Interviewer: The target is a bacterial ester cyclase: MFSSYFSIMSSVLEAAKKFYEVYNDKKLDLIDSIFTDDYVGHVNAHDIVGSANAKGFIGGFLEGIPNAFYDVKESFVNGDKVTCRWVCTGTQTGNFYGMPATNKDVNVNGITIFRIADGKIAELWNVWDQFTLVEQLKA

The starting minibinder is: MLSKKARELLKRILVPAVFSAMIQNDTMVRANPEKYKKDPEFKKKADEMAKLLTDLINEVMKL

Folding the sequences together gives this model.
């Protein structure tokens, strides 16, 4: 017997998981299909509006840290929202938003809340420890 | 003549702000690749901002 509750929960969680597949599996092409047309990402102190800006932001991250890996430690689903607590690791071997390669390792924590609509990411709120990341690269 | 404690506090305040601006400028360029190639004013402003922010983050980290 198939439960529609489990299908809905799986669909919401799978939409959020695709966000991390972009980073972990280097699947930048997914960005064109995982967001709604009106997507907004609230990342710390600034907004990333639309898929073109999201692709720019993620592409810049992966140019700087091409082996970036998001380890999602916990996920919580409530209705159309998914909360993920994660740790991101990698090594800065490329130009990272204007910072030349340091070859230093990063290990930073963050939390992202995703709002899912029609199986796609419509909005997210992300906070992560920017100070610790820069300290690790400049230390 | 700032104390060591004051310099560390300034670094903690300024690093996230400067780094966020660096991300925003870089993302803007990456999201508009044809404009960056073909619009000299857009390119000039983006490159000048990138240089300013890179110089600034390096100075802030010396605090």
């Amino acid at each position: 017997m198939f439960s529609s509750y489990f299908s809905i929960m799986s669909s919401v969680l799978e939409a959020a998981k695709k966000f991390y597949e972009v980073y972990n599996d280097k699947k930048l092409d997914l960005i064109d299909s995982i967001f709604t047309d009106d997507y907004v990402g609230h990342v710390n102190a600034h907004d990333i509006v639309g898929s073109a800006n999201a692709k720019g932001f993620i592409g810049g991250f992966l140019e700087g840290i091409p082996n970036a890996f998001y380890d999602v430690k916990e996920s919580f689903v409530n209705g159309d929202k998914v909360t993920c607590r994660w740790v991101c690791t990698g090594t800065q071997t490329g130009n990272f938003y204007g910072m030349p390669a340091t070859n230093k390792d990063v290990n930073v924590n963050g939390i992202t809340i995703f709002r899912i609509a029609d199986g796609k990411i419509a909005e997210l709120w992300n906070v992560w420890d920017q100070f610790t990341l820069v300290e690790q690269l400049k230390a | 003549m700032l104390s060591k404690k004051a310099r560390e506090l300034l670094k903690r305040i300024l690093v996230p702000a400067v780094f966020s601006a660096m991300i925003q400028n870089d993302t803007m360029v990456r999201a508009n690749p044809e404009k960056y190639k073909k619009d000299p004013e857009f390119k000039k402003k983006a490159d000048e901002m990138a240089k300013l922010l890179t110089d600034l983050i390096n100075e802030v980290m010396k605090l």

Every structure and binding outcome here is predicted by computation rather than measured.

If we change binder Phe19 to Tyr, should we expect an improvement?

Designer: Phe19 nestles among target Phe96, Tyr97, Met99, Trp128, Gln130, Leu133 and Val134. No, expect a steep decline, with no reliable bound pose. The added hydroxyl is probably costly to bury in this largely oily pocket. The starting design remains our template, the best so far.

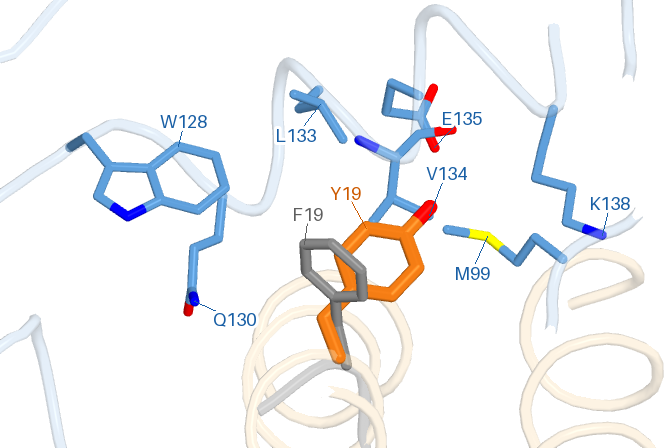
Phe19 to Tyr is overlaid on the template's pose, old side chain gray and new orange, with target residues including Met99, Trp128 and Leu133 in blue. These views use one predicted model apiece and draw its polar contacts as dashes; the discussion ignores those that don't recur across predictions.

Interviewer: What is the expected affinity change for binder Val15 to Ala?

Designer: Val15 rests against target Phe131 and Val134. A decrease is predicted. Alanine reaches only Phe131, and binder Asn58 loses its hydrogen bond to target Lys138. Valine's extra carbons likely help seat the binder against this target helix.

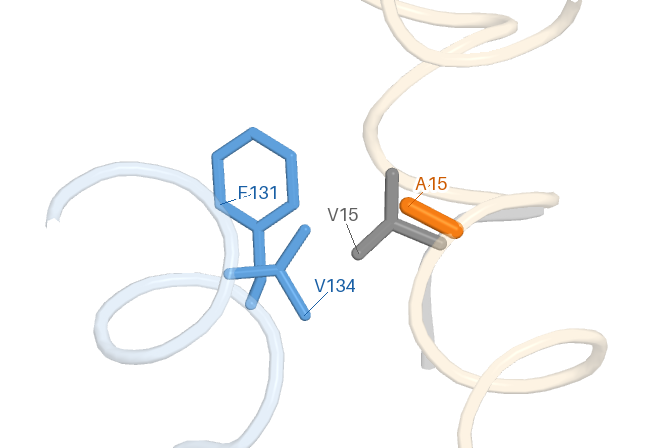
Val15 to Ala is shown beside target Phe131 and Val134.

Interviewer: Would changing binder Asp26 to Thr disrupt binding?

Designer: Asp26 lies against target Tyr97. No, predicted binding improves, and Thr26 enters the template. It keeps that contact, while binder Met22 also reaches Tyr97 and binder Arg30 gains a hydrogen bond to the backbone of target Gly56. A small neutral group may suit the aromatic ring better than a charge.

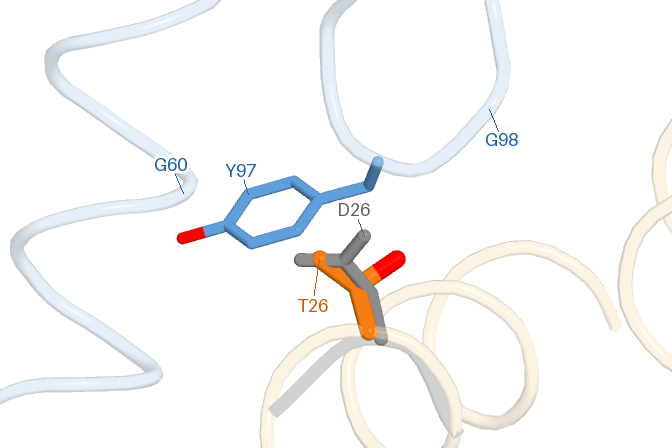
Asp26 to Thr appears with target Gly60, Tyr97 and Gly98.

Interviewer: How does a candidate with Phe19 to Trp and Ile23 to Phe fare against the template?

Designer: Phe19 fills its pocket, and Ile23, one helical turn along, touches target Phe57 and Tyr97. The candidate fares far worse in prediction and cannot be placed with confidence. Crowding is plausible, but neither change can be blamed alone.

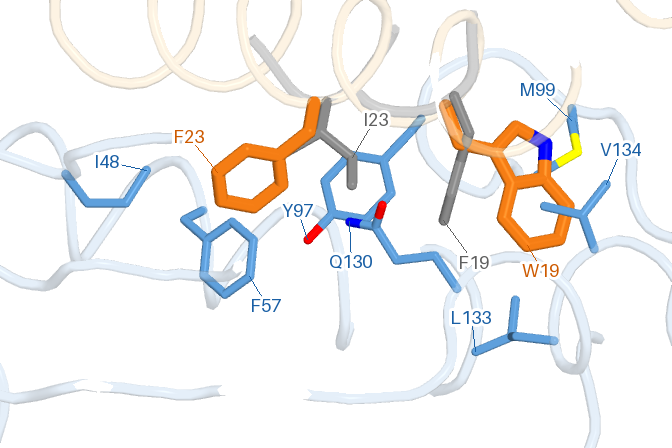
Phe19 to Trp and Ile23 to Phe are overlaid on the template's pose near target Phe57, Tyr97 and Met99.

Interviewer: Consider Ile57 to Thr, in the binder's third helix. Does it raise, lower or preserve binding?

Designer: Ile57 only grazes target Met99 and Val134. The change lowers predicted binding. Threonine makes no consistent target contact, although binder Met22 picks up Met99. A nonpolar side chain may help cover this edge of the interface.

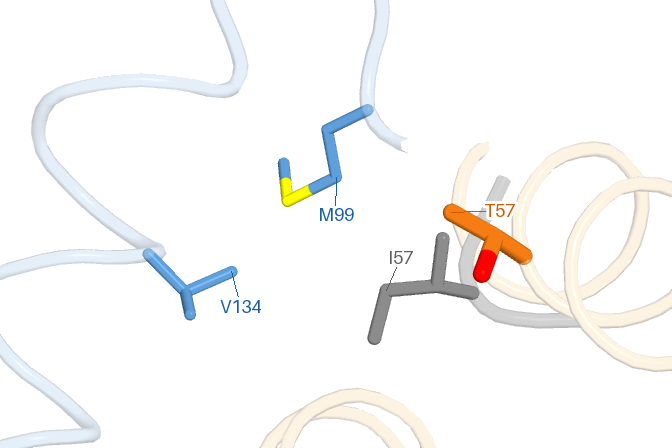
Ile57 to Thr is drawn with target Met99 and Val134.

Interviewer: If we introduce Gln24 to Ala and Ala31 to Phe, should the binder improve?

Designer: Gln24 touches target His46, while Ala31 sits against target Ala52 and Asn53. No, expect a large decline, with no convincing pose. The ring may not fit where alanine does, or the glutamine may be missed; this pair cannot separate the two.

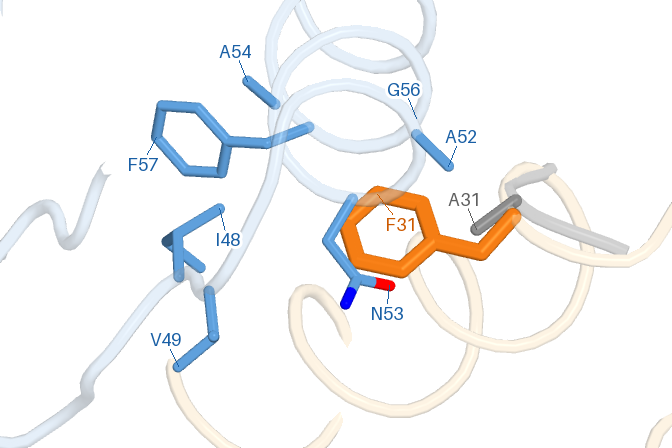
Ala31 to Phe is overlaid on the template's pose near target Ala52, Asn53 and Gly56.

Interviewer: What affinity change is expected from binder Ile23 to Thr?

Designer: Ile23 contacts the rings of target Phe57 and Tyr97. An increase is predicted, so Thr23 joins the template. Threonine touches the same two residues, so the contacts do not explain the gain.

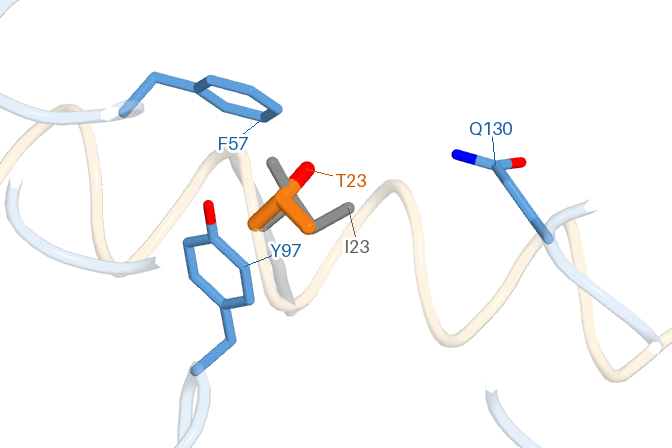
Ile23 to Thr is shown with target Phe57, Tyr97 and Gln130.

Interviewer: Would binder Thr26 to Phe disrupt binding?

Designer: Thr26 leans on target Tyr97. Yes, modelled binding weakens. Phenylalanine keeps Tyr97 and adds target Gly60, but binder Arg30 loses both its Gly60 contact and its hydrogen bond to target Gly56. The ring seems to displace a useful neighbour.

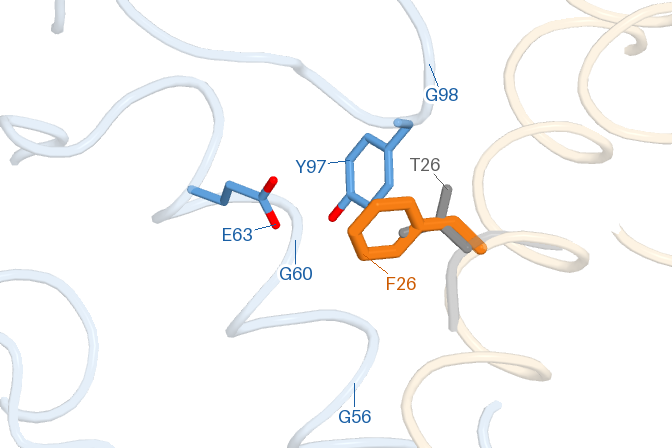
Thr26 to Phe appears near target Gly56, Gly60 and Tyr97.

Interviewer: How does the candidate carrying Arg30 to His and Ile57 to Met compare?

Designer: Arg30 lies across target Gly56, Gly59 and Gly60, hydrogen bonds to the backbone of the first two, and forms a salt bridge with target Glu63. Ile57 touches target Val134. The candidate is predicted to fare worse. Met57 keeps its contact, while His30 touches Gly56 and Gly60 but has just a hydrogen bond to Glu63 and none to the backbone. Losing arginine's reach and charge is a likely cause, though it is not isolated.

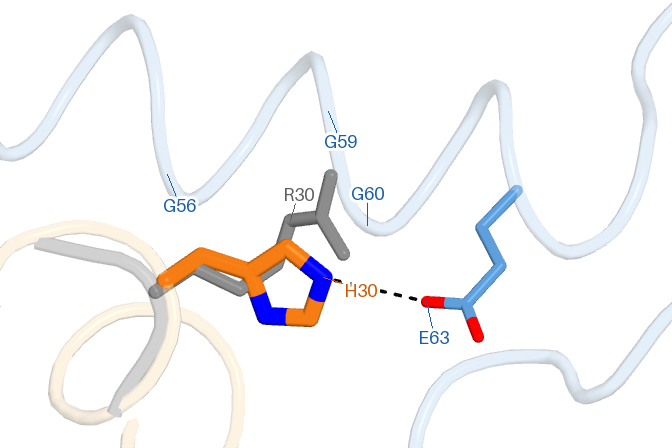
Arg30 to His is drawn with target Gly56, Gly59, Gly60 and Glu63.

Interviewer: Take binder Ile57 to Leu. Is binding raised, lowered or preserved?

Designer: Ile57 rests on target Val134. Predicted binding is preserved, and the template keeps isoleucine. Leucine touches target Met99 as well as Val134, suggesting that either oily shape serves here.

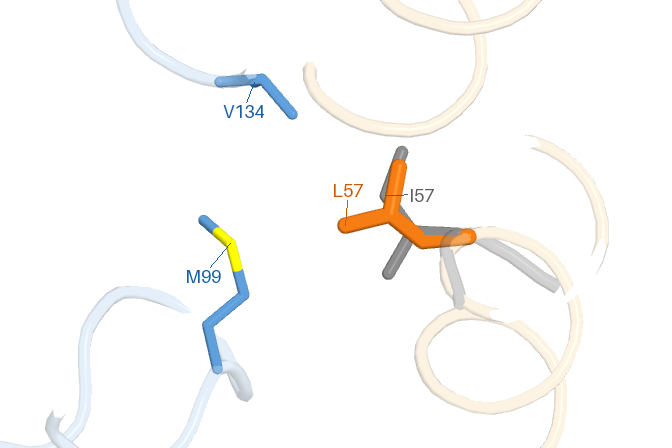
Ile57 to Leu is shown beside target Met99 and Val134.

Interviewer: With Ser20 to Thr and Asn58 to Asp, should we expect a better binder?

Designer: In the template, Ser20 hydrogen bonds to target His46, and Asn58 to target Lys138. Yes, improvement is expected, and both changes carry forward. Thr20 sits against target Ala45 and His46 and hydrogen bonds to target Gln130, while Asp58 forms a salt bridge with Lys138. His46 also gains a hydrogen bond with binder Thr23 and a contact with binder Thr27, though Thr27 leaves target Gly56 and binder Pro16 leaves target Phe131. The added methyl, the charge pairing or both could be responsible.

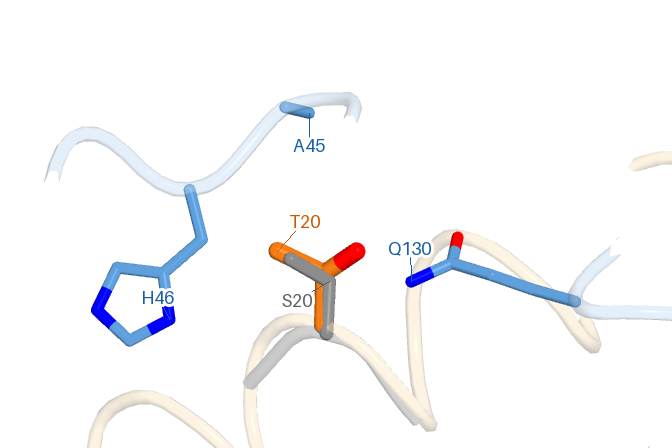
Ser20 to Thr appears with target Ala45, His46 and Gln130.

Interviewer: What should happen to affinity with binder Met22 to Phe and Ile57 to Tyr?

Designer: Met22 lies along the target loop bearing Tyr97 and Met99, and Ile57 meets target Val134. A large decrease is predicted, and no dependable pose emerges. The rings may be too bulky for these sites, though their separate effects are unknown.

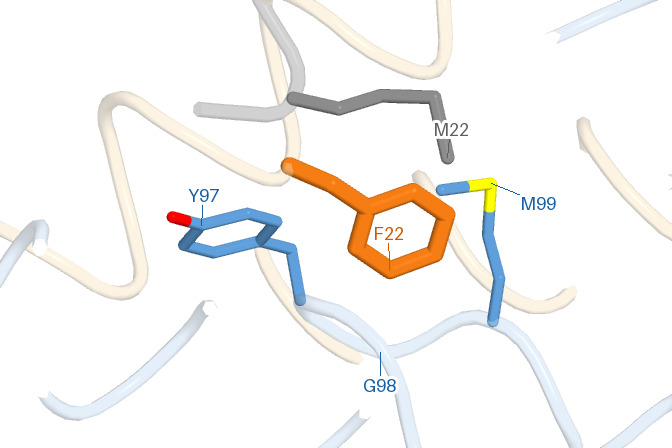
Met22 to Phe is drawn beside target Tyr97, Gly98 and Met99.

Interviewer: Would binder Met22 to Arg disrupt binding?

Designer: Again, the methionine touches target Tyr97 and Met99. Yes, predicted binding suffers badly, leaving the binder's placement uncertain. A charged tip probably suits this nonpolar patch poorly.

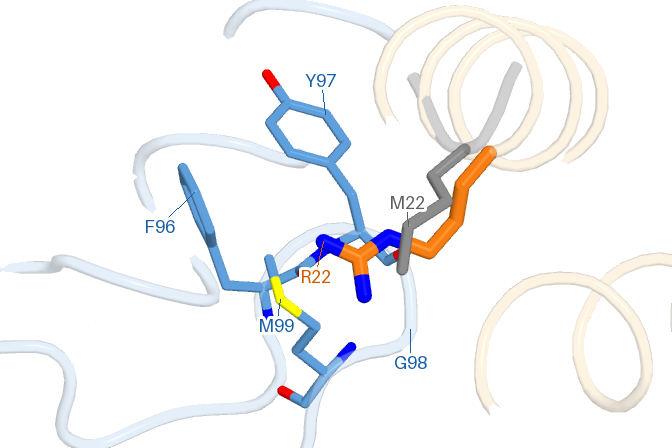
Met22 to Arg is overlaid on the template's pose near target Phe96, Tyr97 and Met99.

Interviewer: Briefly, how does a candidate with Phe19 to Leu fare?

Designer: Phe19 still spans the pocket from target Phe96, Tyr97 and Met99 to Trp128, Gln130, Leu133 and Val134. The candidate fares about equally in prediction, so Phe19 stays. Leucine retains only Gln130 and Val134, while binder Pro16 gains Gln130 and binder Met22 gains target Gly98. Those shifts may compensate, and a nonpolar side chain that fits may matter more than a ring.

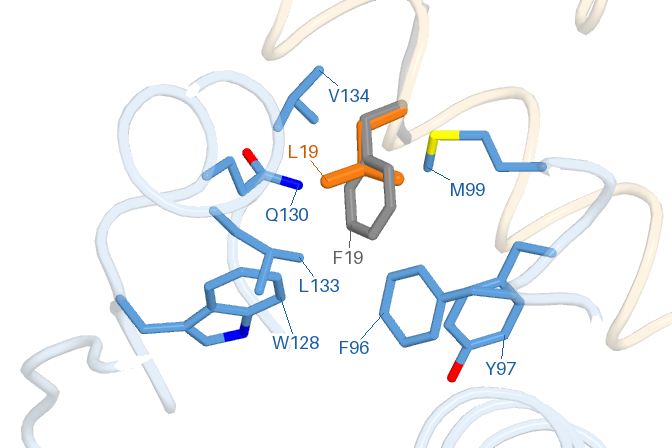
Phe19 to Leu is shown among target residues including Tyr97, Trp128, Gln130 and Val134.

Interviewer: Consider binder Met22 to Trp. Does binding rise, fall or hold?

Designer: Met22 has the same partners, target Tyr97 and Met99. Predicted binding falls sharply. Tryptophan keeps both and adds a hydrogen bond to the Tyr97 backbone, but binder Phe19 loses Met99 and binder Thr20 loses its hydrogen bond to target Gln130. Its bulk likely unsettles the surrounding interface.

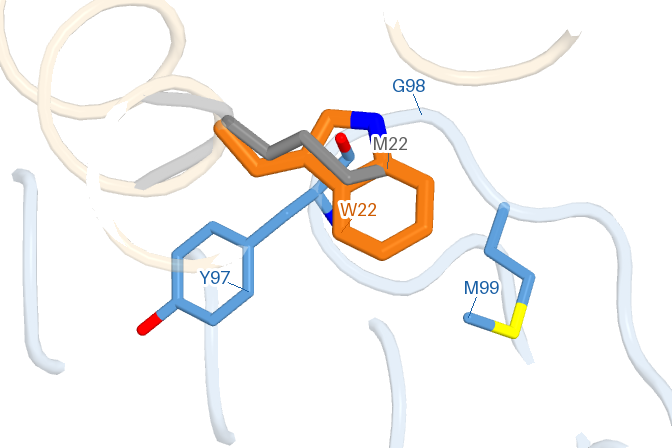
Met22 to Trp appears beside target Tyr97, Gly98 and Met99.

Interviewer: If we introduce Gln24 to Leu and Thr26 to Tyr, should the binder improve?

Designer: Gln24 contacts target His46, and Thr26 target Tyr97. No, expect a decline. Both contacts persist, and Tyr26 also touches target Gly60 and hydrogen bonds to target Glu63 and Asn95. However, binder Thr20 loses target Ala45, binder Thr23 loses its hydrogen bond to His46, and binder Thr27 trades His46 for target Gly56. Those losses may outweigh the gains, and either change could contribute.

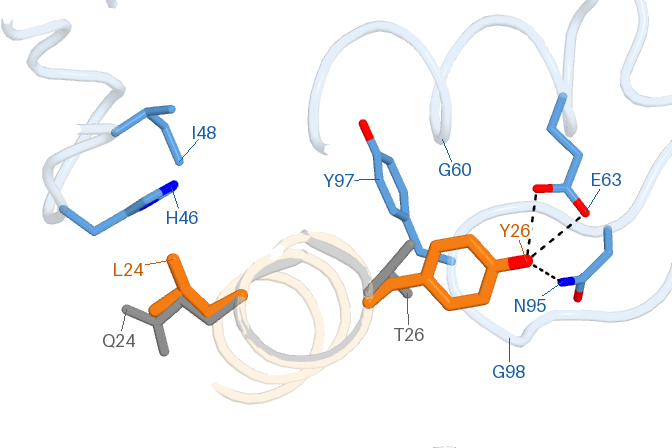
Thr26 to Tyr and Gln24 to Leu are drawn with target His46, Glu63, Asn95 and Tyr97.

Interviewer: Which design comes out best overall?

Designer: The template carrying Ser20 to Thr, Ile23 to Thr, Asp26 to Thr and Asn58 to Asp. It is predicted to bind far better than the start, with a confidently modelled interface.

Its sequence is: MLSKKARELLKRILVPAVFTAMTQNTTMVRANPEKYKKDPEFKKKADEMAKLLTDLIDEVMKL

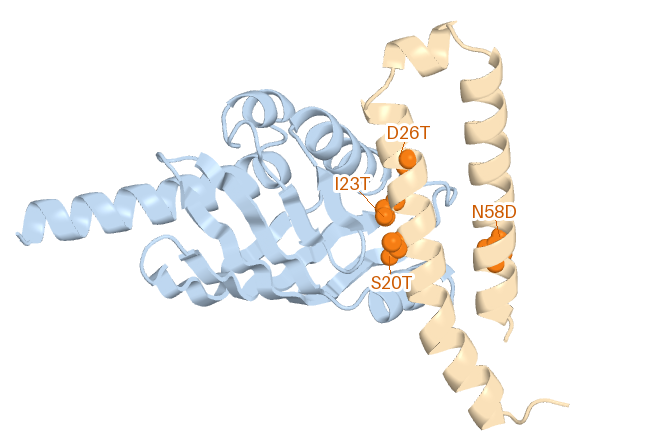
The final complex shows the target in pale blue and the binder in pale orange, with side chains that differ from the start as orange spheres.

Interviewer: What does this target want from a binder?

Designer: The predictions favor a snug nonpolar patch on the binder's first helix: Val15 against target Phe131 and Val134, Phe or Leu at position 19 in the pocket, and flexible Met22 along target Tyr97 and Met99. Beside it, they favor small, neutral threonines at binder positions 20, 23 and 26, facing target His46, Phe57 and Tyr97, then Arg30 reaching the target's glycine-rich helix and Glu63. On the binder's third helix, they favor Ile or Leu at 57, and Asp58 opposite target Lys138, though its benefit is seen only together with Thr20.

They disfavor shrinking binder position 15, Tyr at 19, Arg or Trp at 22, Phe at 26 and Thr at 57. Trp at 19 and rings at 23, 31 and 57 are suspect too, but appear only in paired changes. Above all, avoid bulk that gains contacts of its own at the expense of its neighbours.